# An antibody Fv against a bacterial DUF2442 domain-containing protein

The starting design was a 231-residue antibody Fv docked against a bacterial DUF2442 domain-containing protein. All structures and effects described here were computed, and none was measured. Numbering runs sequentially along each chain; binder residues are marked VH or VL, and unmarked residues belong to the target.

Target: MNPRVKTVVAKDDHTLELQFESGEVGIYDFNPHLEFGIFQELKDLDYFRQARVENGTVAWPNEQDVCPDTLYEGSLKLANRDQS

Starting design: VH: QVQLVQSGAEVKKPGASVKVSCKASGYTFTKVNFGWFRQAPGQGLEWIGDIYPPTGYTNYNEIFKGKATMTADTSTNTAYMELSSLRSEDTAVYYCSRDNGDYQYAYWGQGTLVTVSS VL: DIQMTQRPDSLSASVGDRVTMSCKSSQSLYDLLMGENFLTWYQQKPGQPPKLLIYWASNRASGVPDRFSGSGSGTDFTFTISSLQPEDIATYYCQNQYGKQKTFGQGTKVEIK

Predicted structure:
């Protein structure tokens, strides 16, 4: 099973910075979804910033949510800061 | 039904600006995108950007950032695109389009020829 | 940015022929969240604005004759005219609508022999 989301920070470029229960940090690009259905509301950055963790994933007040596997598999994982 | 009427052809000198308008009729300005596109003589289509008037959200093609500015006036159902610092390579037909609510650009204006010559 | 490559650049066919063209993207256009391929096909006749034909890779837009179809997924897409008509002389464009940069292919010009 993929790790669940522990924290979320919504960014001004419509990306989400995610910390997973594994300790991994990922950047999830929400821009591809903004053109569709209930996700068009997220074009408003004040609303997008209302992202919150619910049940190990990310959701918004008007019932937009994302499958936790999608968030993990679709995020660009940031390498732990390399000291080389 | 839905019609998009664009402003007329423009002839401009290099360094000038031009503002193209796109008036929608038979429809309100809610929950739709307006897209701007161009086509230089003998070339393919280029996407310039989109504007979503309910929130003012814009998404620009990187090559047009700083060149194009999109705005909308919901009270007149009119979208605008301004091009600054015109050069001869900006000579093209410019199209506006409106989506059907799901980013499917079904409605197109007739095009506006902008000619930039010294 | 996602690059879109169309093949062929041009083709000639007879009325009634089946016509096929391809569009390839440098990255997948399949959106796992929505379950759709964000690829659109347009027709453009000389001197006219583009006309939307196919959205989400395979769905015909309203009013588009059923001789026009799209298929494919991921990075490989095909547009087909099952029986070419004289009014189908045009250039056909695919557009990526998945990436933030909504890039076009270069077009495929269709002519009648």
């Amino acid at each position: 099973m993929n790790p669940r989301v522990k924290t979320v920070v919504a960014k001004d470029d419509h990306t989400l910075e995610l910390q997973f229960e594994s300790g991994e940090v990922g950047i999830y690009d929400f821009n591809p979804h903004l053109e569709f259905g209930i996700f068009q509301e997220l074009k408003d950055l004040d609303y997008f910033r209302q992202a919150r963790v619910e049940n190990g994933t990310v959701a918004w007040p008007n019932e937009q949510d994302v499958c936790p596997d999608t968030l993990y598999e679709g995020s660009l994982k940031l390498a732990n800061r390399d000291q080389s | 039904q839905v019609q998009l009427v664009q402003s007329g052809a423009e002839v401009k000198k290099p360094g000038a600006s031009v503002k193209v308008s796109c008036k929608a009729s038979g429809y309100t300005f809610t929950k739709v995108n307006f897209g701007w596109f161009r086509q230089a003589p003998g070339q393919g289509l280029e996407w310039i950007g989109d504007i979503y008037p309910p929130t003012g959200y814009t998404n620009y093609n990187e090559i047009f950032k700083g060149k194009a500015t999109m705005t909308a006036d919901t009270s007149t159902n009119t979208a605008y695109m301004e091009l600054s610092s015109l050069r001869s390579e900006d000579t093209a037909v410019y199209y506006c389009s409106r989506d059907n609510g799901d980013y499917q650009y079904a409605y197109w204006g007739q095009g506006t020829l902008v000619t930039v010559s010294s | 940015d996602i690059q879109m490559t169309q093949r062929p650049d041009s083709l000639s066919a007879s009325v009634g022929d089946r016509v096929t063209m391809s569009c390839k993207s440098s990255q997948s256009l399949y959106d796992l969240l929505m379950g759709e391929n964000f690829l659109t096909w347009y027709q453009q006749k000389p001197g006219q604005p583009p006309k939307l034909l196919i959205y989400w890779a395979s769905n015909r837009a309203s009013g588009v004759p059923d001789r026009f179809s799209g298929s494919g997924s991921g990075t490989d897409f095909t547009f087909t005219i099952s029986s070419l008509q004289p009014e189908d002389i045009a250039t056909y464009y695919c557009q990526n609508q998945y990436g933030k940069q909504k890039t076009f292919g270069q077009g495929t010009k269709v002519e009648i022999k």

VH covered a largely polar surface. VH Asn33 hydrogen-bonded to Glu35 and Lys43, VH Tyr52 and Tyr57 rested against Lys43 and its neighbors, and the backbone of VH Gly101 bonded to Gln40. VL met a more hydrophobic patch, with VL Leu33, Met34, Phe38 and Trp56 spread over Phe36, Phe39 and Val66. This design was the first lead.

## Trial 1: VH Y52W and VL Q97E

VH Tyr52, in CDR-H2, lay against the target's helical Gln40 and Lys43; VL Gln97, in CDR-L3, had no stable contact. The pair seemed unfavorable to predicted binding. No reliable pose emerged, so neither the larger ring nor the added charge could be singled out.

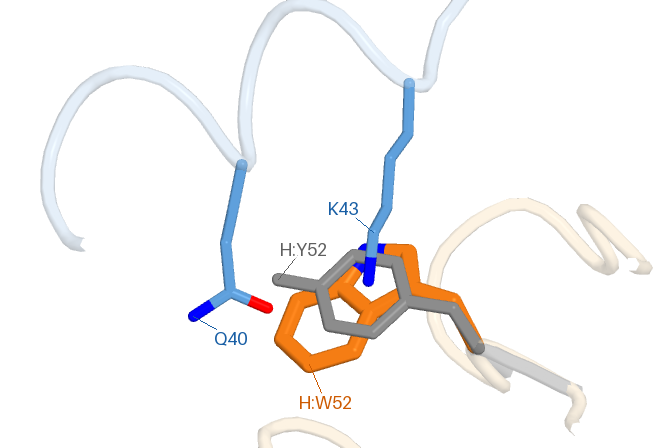
VH Y52W near Gln40 and Lys43, overlaid on the earlier pose, with the old side chain gray, the new one orange and target residues blue. Throughout, dashed lines are the polar contacts of just the one model drawn; the text goes by what most predictions agree on, which may be fewer bonds.

## Trial 2: VH N33W and VH Y52W

VH Asn33, in CDR-H1, bonded to Glu35 and Lys43, and VH Tyr52 touched Gln40 and Lys43. This variant had far lower predicted affinity than the current lead. Its pose was uncertain. Tryptophan cannot copy an amide's paired donor and acceptor, and two indoles may have crowded the site.

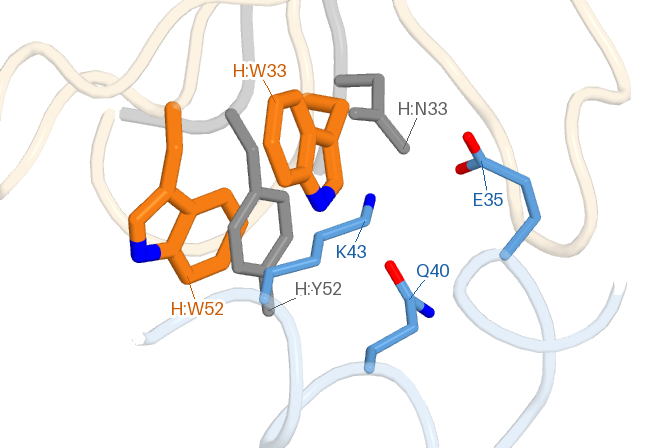
VH N33W and Y52W overlaid on the earlier pose, with Glu35, Gln40 and Lys43.

## Trial 3: VH N33R and VH Y52H

The same two residues, both contacting Lys43, became arginine and histidine. The combination was strongly unfavorable for predicted binding and gave no dependable pose. Arginine might complement Glu35 but would repel Lys43, so a small neutral amide probably suited these opposite charges better.

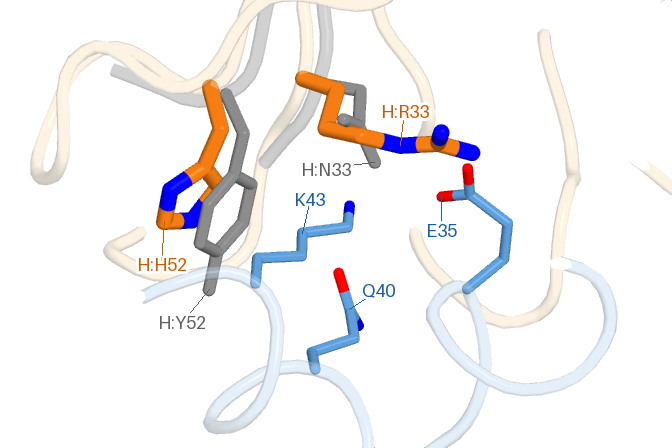
VH N33R and Y52H overlaid on the earlier pose, beside Glu35, Gln40 and Lys43.

## Trial 4: VH Y105F and VL F38M

VH Tyr105, in CDR-H3, made no lasting contact, while VL Phe38, in CDR-L1, leaned on the target's loop residue Phe36. With these mutations, predicted binding got better, and the variant became the current lead. VL Met38 still met Phe36, and VH Phe105 stayed clear of the target. Flexible methionine may fit the ring more comfortably, but the contacts did not explain the gain.

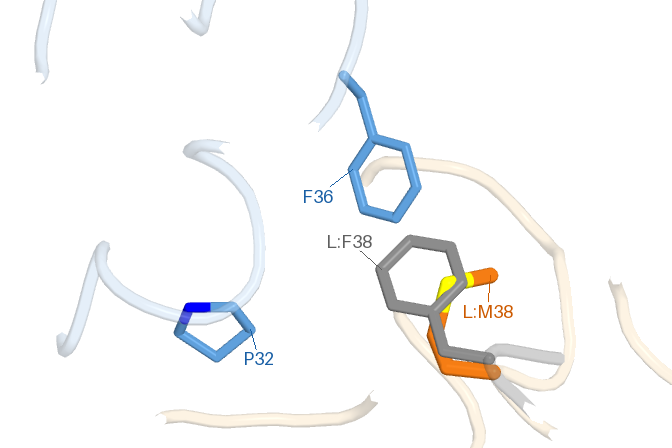
VL F38M with the target's Pro32 and Phe36.

## Trial 5: VH F29D and VH Y52W

VH Phe29, in CDR-H1, had no steady partner on the target; VH Tyr52 lay on Gln40 and Lys43. The modelled hold on the target tightened, and both mutations were carried forward.

VH Trp52 extended the contact to Glu41 and Asp44, while VH Asp29 made none. Gln40 exchanged a hydrogen bond with VH Asn33 for one with VH Asp99, VH Gly101 gained a backbone bond to Gly37, and VH Tyr103 reached Phe36. The broad indole plausibly covered more surface, but given trials 1 and 2, any benefit depended on the accompanying residues.

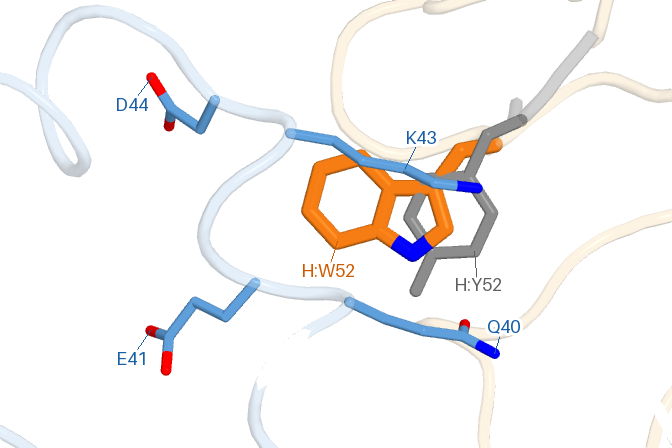
VH Y52W with Gln40, Glu41, Lys43 and Asp44.

## Trial 6: VH D99A and VL D31G

VH Asp99, in CDR-H3, hydrogen-bonded to Gln40, and VL Asp31, in CDR-L1, to His33. Predicted affinity was severely compromised. The complex could not be placed reliably; removing a polar anchor from each chain was a likely cause.

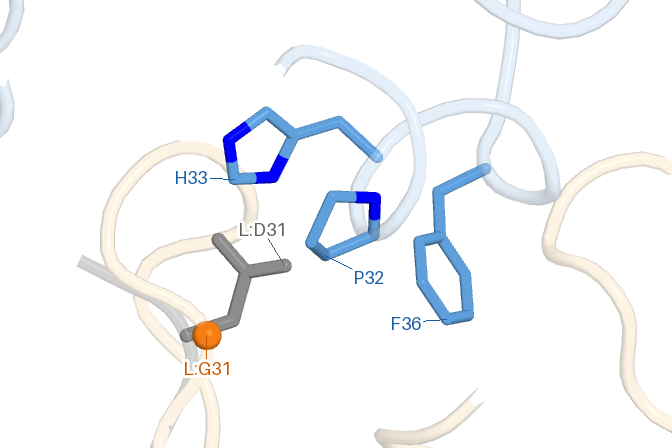
VL D31G overlaid on the earlier pose, with Pro32, His33 and Phe36.

## Trial 7: VH N59S and VL Y98G

VH Asn59, in CDR-H2, hydrogen-bonded to Glu35; VL Tyr98, in CDR-L3, had no consistent contact in this lead. These mutations appeared unfavorable to modelled binding. VH Ser59 only grazed Glu35, and VL Leu33 lost contact with Thr70. Serine was probably too short for the bond, and glycine may have loosened CDR-L3.

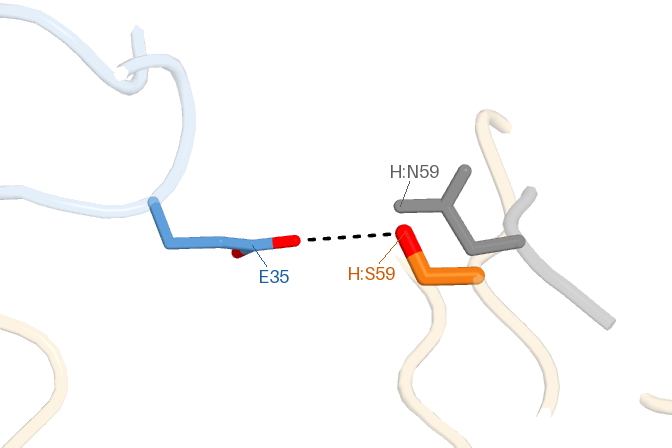
VH N59S beside the target's Glu35.

## Trial 8: VH K31R and VH D99W

VH Lys31, in CDR-H1, brushed Gln40 and Glu41, while VH Asp99 bonded to Gln40. Predicted affinity was much lower than the current lead's. VH Arg31 remained peripheral, and VH Trp99 pressed on Glu35 and Gln40 without the hydrogen bond. VH Gly101 lost its backbone bonds and VH Trp52 left Asp44, suggesting that the added bulk displaced the loops.

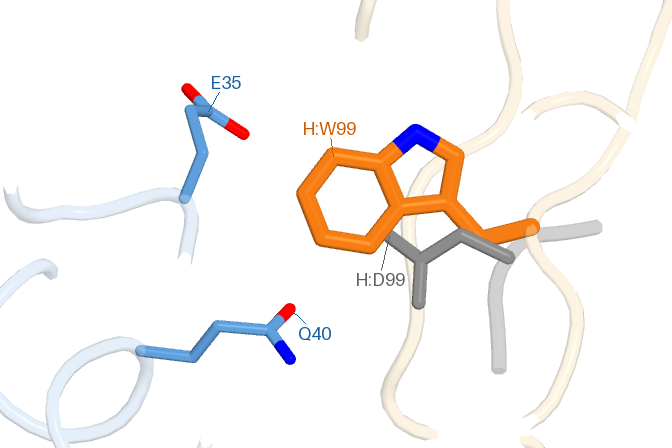
VH D99W with Glu35 and Gln40.

## Trial 9: VH K31Q and VL D31W

VH Lys31 lightly touched Gln40 and Glu41, and VL Asp31 bonded to the helical His33. The pair was highly unfavorable for computed binding and left the pose unresolved. Together with trial 6, this suggested that His33 favors a compact hydrogen-bonding partner, although VL Asp31 was never changed alone.

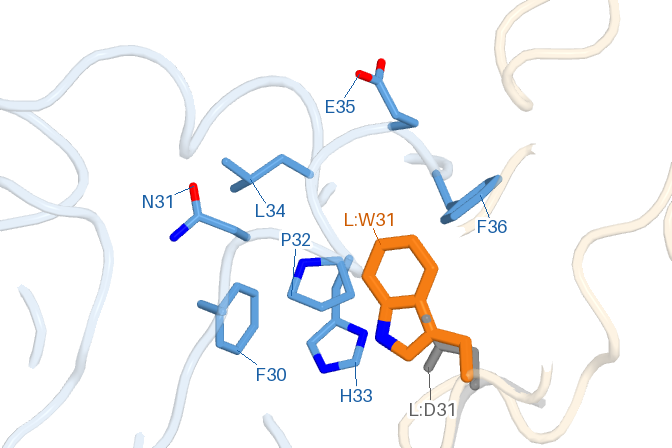
VL D31W overlaid on the earlier pose, with target residues Phe30 through Phe36.

## Trial 10: VH G101Q and VL K100T

VH Gly101, in CDR-H3, bonded through its backbone to Gly37 and Gln40; VL Lys100, in CDR-L3, rested on Asn31. Here predicted binding got worse. VH Gln101 made no stable contact, and VL Thr100 scarcely reached Asn31. VH Asp102 lost its bond to the Gly37 backbone, and VH Tyr103 shifted from Glu35 and Phe36 to Gly37 and Gln40. Glycine probably allowed a close approach that a side chain obstructs.

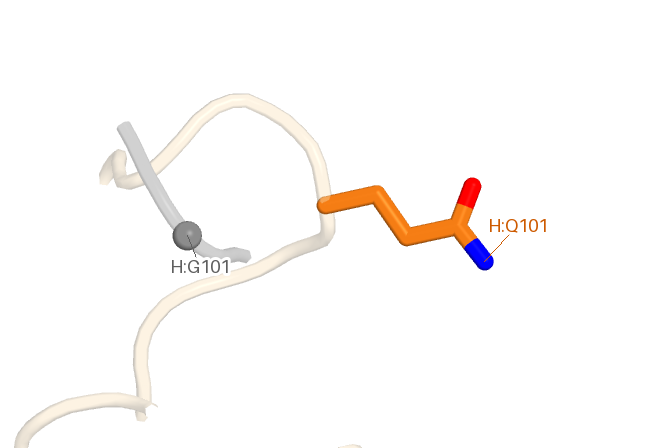
VH G101Q with the old binder overlaid on the new pose, and no target residue near enough to draw.

## Trial 11: VH N59E and VH Y103L

VH Asn59 bonded to Glu35, while VH Tyr103, in CDR-H3, covered Glu35 and Phe36 and shared a backbone bond with Glu35. The predicted hold became far looser. VH Glu59 hardly touched Glu35, and VH Leu103 lost steady contact. Repulsion between the glutamates and loss of the aromatic face could both have contributed.

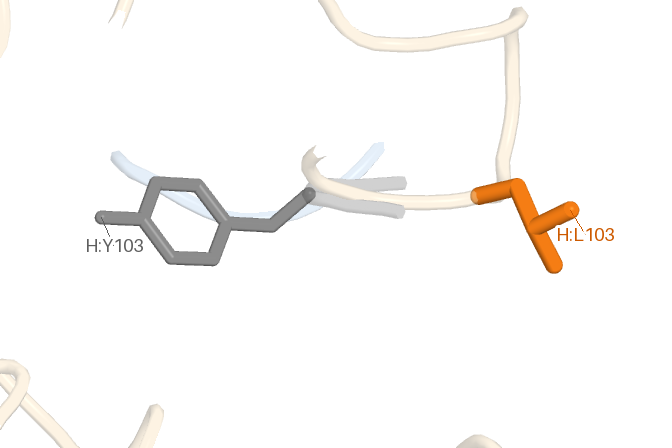
VH Y103L with the old binder overlaid on the new pose, and no target residue within drawing range.

## Trial 12: VH Y57L and VL L33S

VH Tyr57, in CDR-H2, lay against His14, Leu34 and Lys43. VL Leu33, in CDR-L1, nestled among Phe30, His33, Phe39, Val66 and Thr70. Predicted affinity was badly compromised, and no trustworthy pose was found. Small, polar serine would fill that hydrophobic site poorly, and leucine lacks tyrosine's reach.

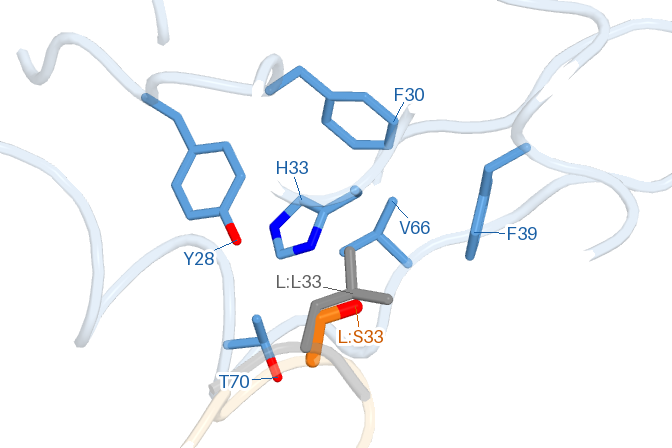
VL L33S with Tyr28, Phe30, His33, Phe39, Val66 and Thr70.

## Trial 13: VL L32R and VL M34I

In CDR-L1, VL Leu32 skimmed the helical Thr70 and Glu73, and VL Met34 touched Phe36. The pair seemed favorable to predicted binding and was kept in the current lead. VL Ile34 met both Phe36 and Phe39, while VL Arg32 only brushed Thr70, Glu73 and Gly74. Branched isoleucine may fit the rings better, and arginine may be drawn toward Glu73, though no salt bridge appeared.

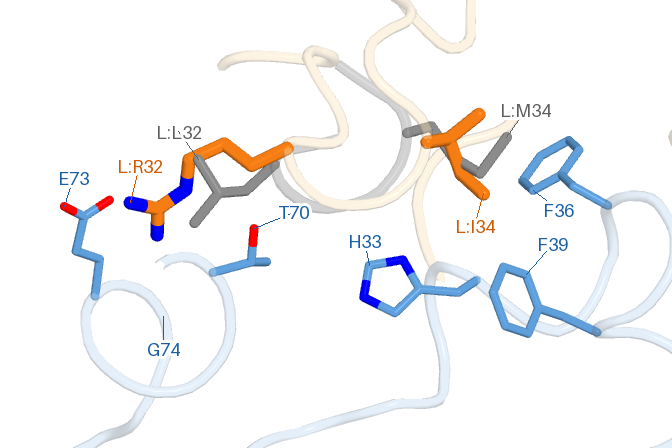
VL L32R and M34I with His33, Phe36, Phe39, Thr70, Glu73 and Gly74.

## Trial 14: VL Q97E and VL K102R

In CDR-L3, VL Gln97 grazed Phe36, and VL Lys102 formed a salt bridge with Glu35. The variant's predicted affinity was lower than the current lead's. VL Glu97 settled against Phe36, but VL Arg102 made no steady contact. VH Tyr57 also left His14, and VL Tyr98 left Pro32. The lost bridge or an acid against a nonpolar ring may have been responsible.

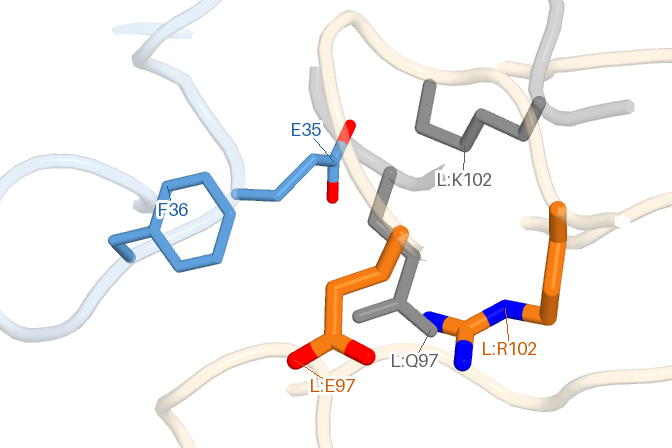
VL Q97E and K102R with Glu35 and Phe36.

## Trial 15: VL K100G and VL K102R

VL Lys100 lay on Asn31, and VL Lys102 paired with Glu35. Replacing both was unfavorable for predicted binding. VL Gly100 only skirted Pro32, Glu35 and Phe36, and VL Arg102 disengaged. VH Lys31 gained a salt bridge to Glu41, which apparently did not offset these losses and those of the bonds from VH Gly101 and Asp102.

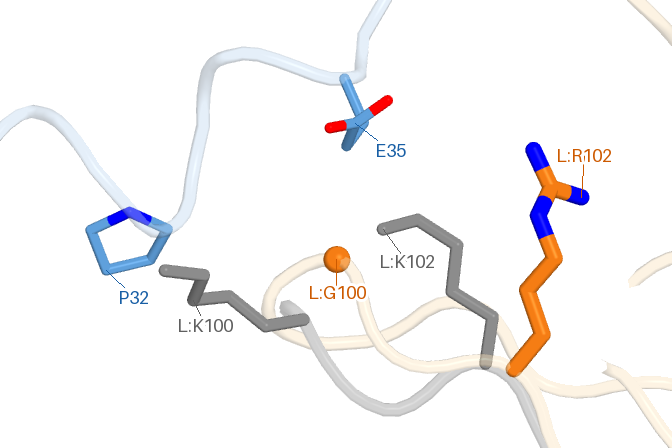
VL K100G and K102R with Pro32 and Glu35, the old binder overlaid on the new pose.

## Trial 16: VL Q97E and VL K100G

VL Gln97 was at the edge of Phe36, and VL Lys100 touched Asn31. With this pair, modelled binding got worse. Both new residues made only glancing contact, and the unchanged VL Lys102 lost Glu35. A more negative, more flexible CDR-L3 probably suited this acidic residue less well.

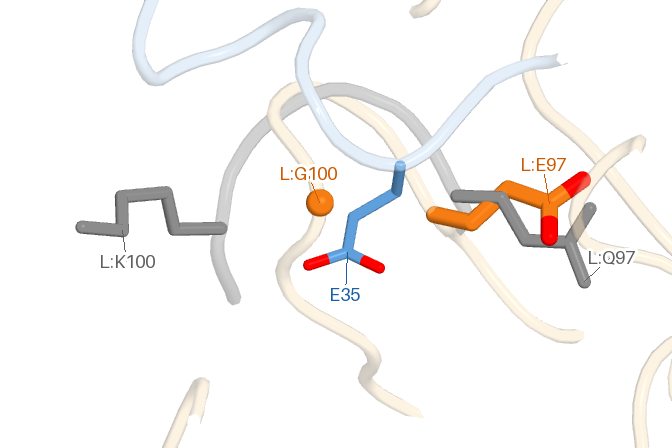
VL Q97E and K100G with Glu35, the old binder overlaid on the new pose.

## Trial 17: VH Q104P and VL K102R

VH Gln104, in CDR-H3, had no stable contact; VL Lys102 bridged to Glu35. The predicted hold was neither tighter nor looser, and the current lead stood. VH Pro104 stayed off the target, and VL Arg102 touched Glu35 without a salt bridge. VH Asn59 lost its Glu35 bond, but new links from VH Lys31 to Glu41 and VH Asn33 to Gln40 may have compensated. The VL Lys102 bridge therefore seemed dispensable in this setting.

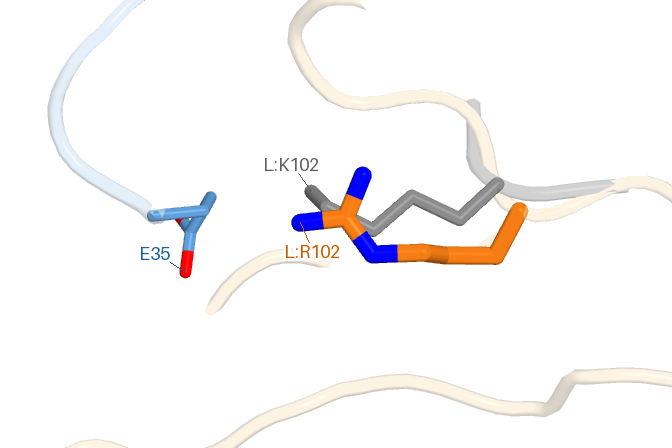
VL K102R with Glu35, the old binder overlaid on the new pose.

## Trial 18: VH G101Q and VL I34S

VH Gly101 made backbone bonds to Gly37 and Gln40, and VL Ile34 lay against Phe36 and Phe39. Predicted affinity was compromised. VL Ser34 kept only Phe36, VH Gln101 disengaged, and VH Asp99 and Asp102 lost their hydrogen bonds. The resemblance to trial 10 pointed to glutamine disturbing CDR-H3, with reduced hydrophobic packing a possible further cost.

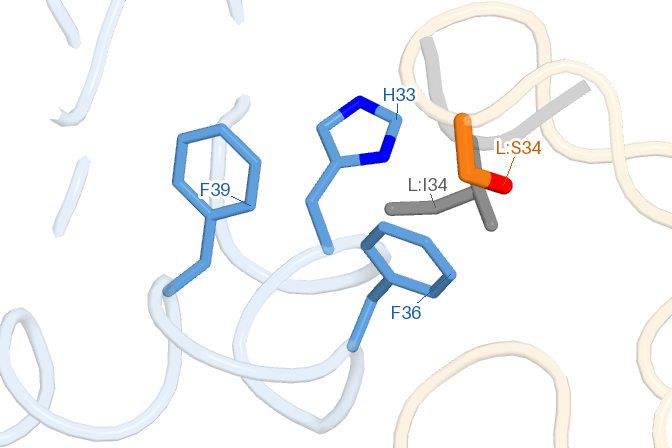
VL I34S with His33, Phe36 and Phe39.

## The final design

The best design was the lead from trial 13, carrying VH F29D, Y52W and Y105F with VL L32R, M34I and F38M. Its interface was modelled with confidence, and its predicted binding was far better than the starting design's.

Final design: VH: QVQLVQSGAEVKKPGASVKVSCKASGYTDTKVNFGWFRQAPGQGLEWIGDIWPPTGYTNYNEIFKGKATMTADTSTNTAYMELSSLRSEDTAVYYCSRDNGDYQFAYWGQGTLVTVSS VL: DIQMTQRPDSLSASVGDRVTMSCKSSQSLYDRLIGENMLTWYQQKPGQPPKLLIYWASNRASGVPDRFSGSGSGTDFTFTISSLQPEDIATYYCQNQYGKQKTFGQGTKVEIK

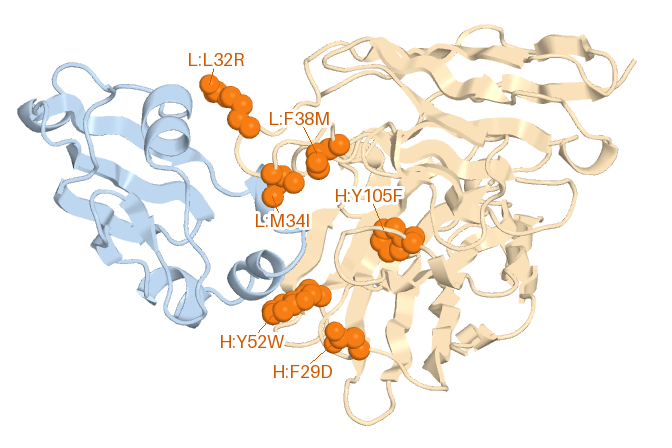
The final complex, with the target pale blue, the binder pale orange and side chains that differ from the start as orange spheres.

## What the target wants from a binder

Because mutations came in pairs, individual preferences remain inferences. On the patch around Phe30, Phe36, Phe39 and Val66, the predictions favor nonpolar side chains: leucine at VL 33, isoleucine at VL 34 and methionine at VL 38. They favor broad aromatics at VH 52 and 57, around Lys43, and at VH 103, over Glu35 and Phe36.

The polar sites appear to want compact partners: asparagine at VH 33 and 59 for Glu35, and aspartate at VH 99 for Gln40 and at VL 31 for His33. Glycine at VH 101 seems to let CDR-H3 bond closely to Gly37 and Gln40. Lysines at VL 100 and 102 suit Asn31 and Glu35, although arginine at VL 102 was tolerated in one pairing.

The predictions argue against bulky residues at the small polar anchors, a side chain at VH 101, serine on the hydrophobic patch, and added acids at VH 59 or VL 97.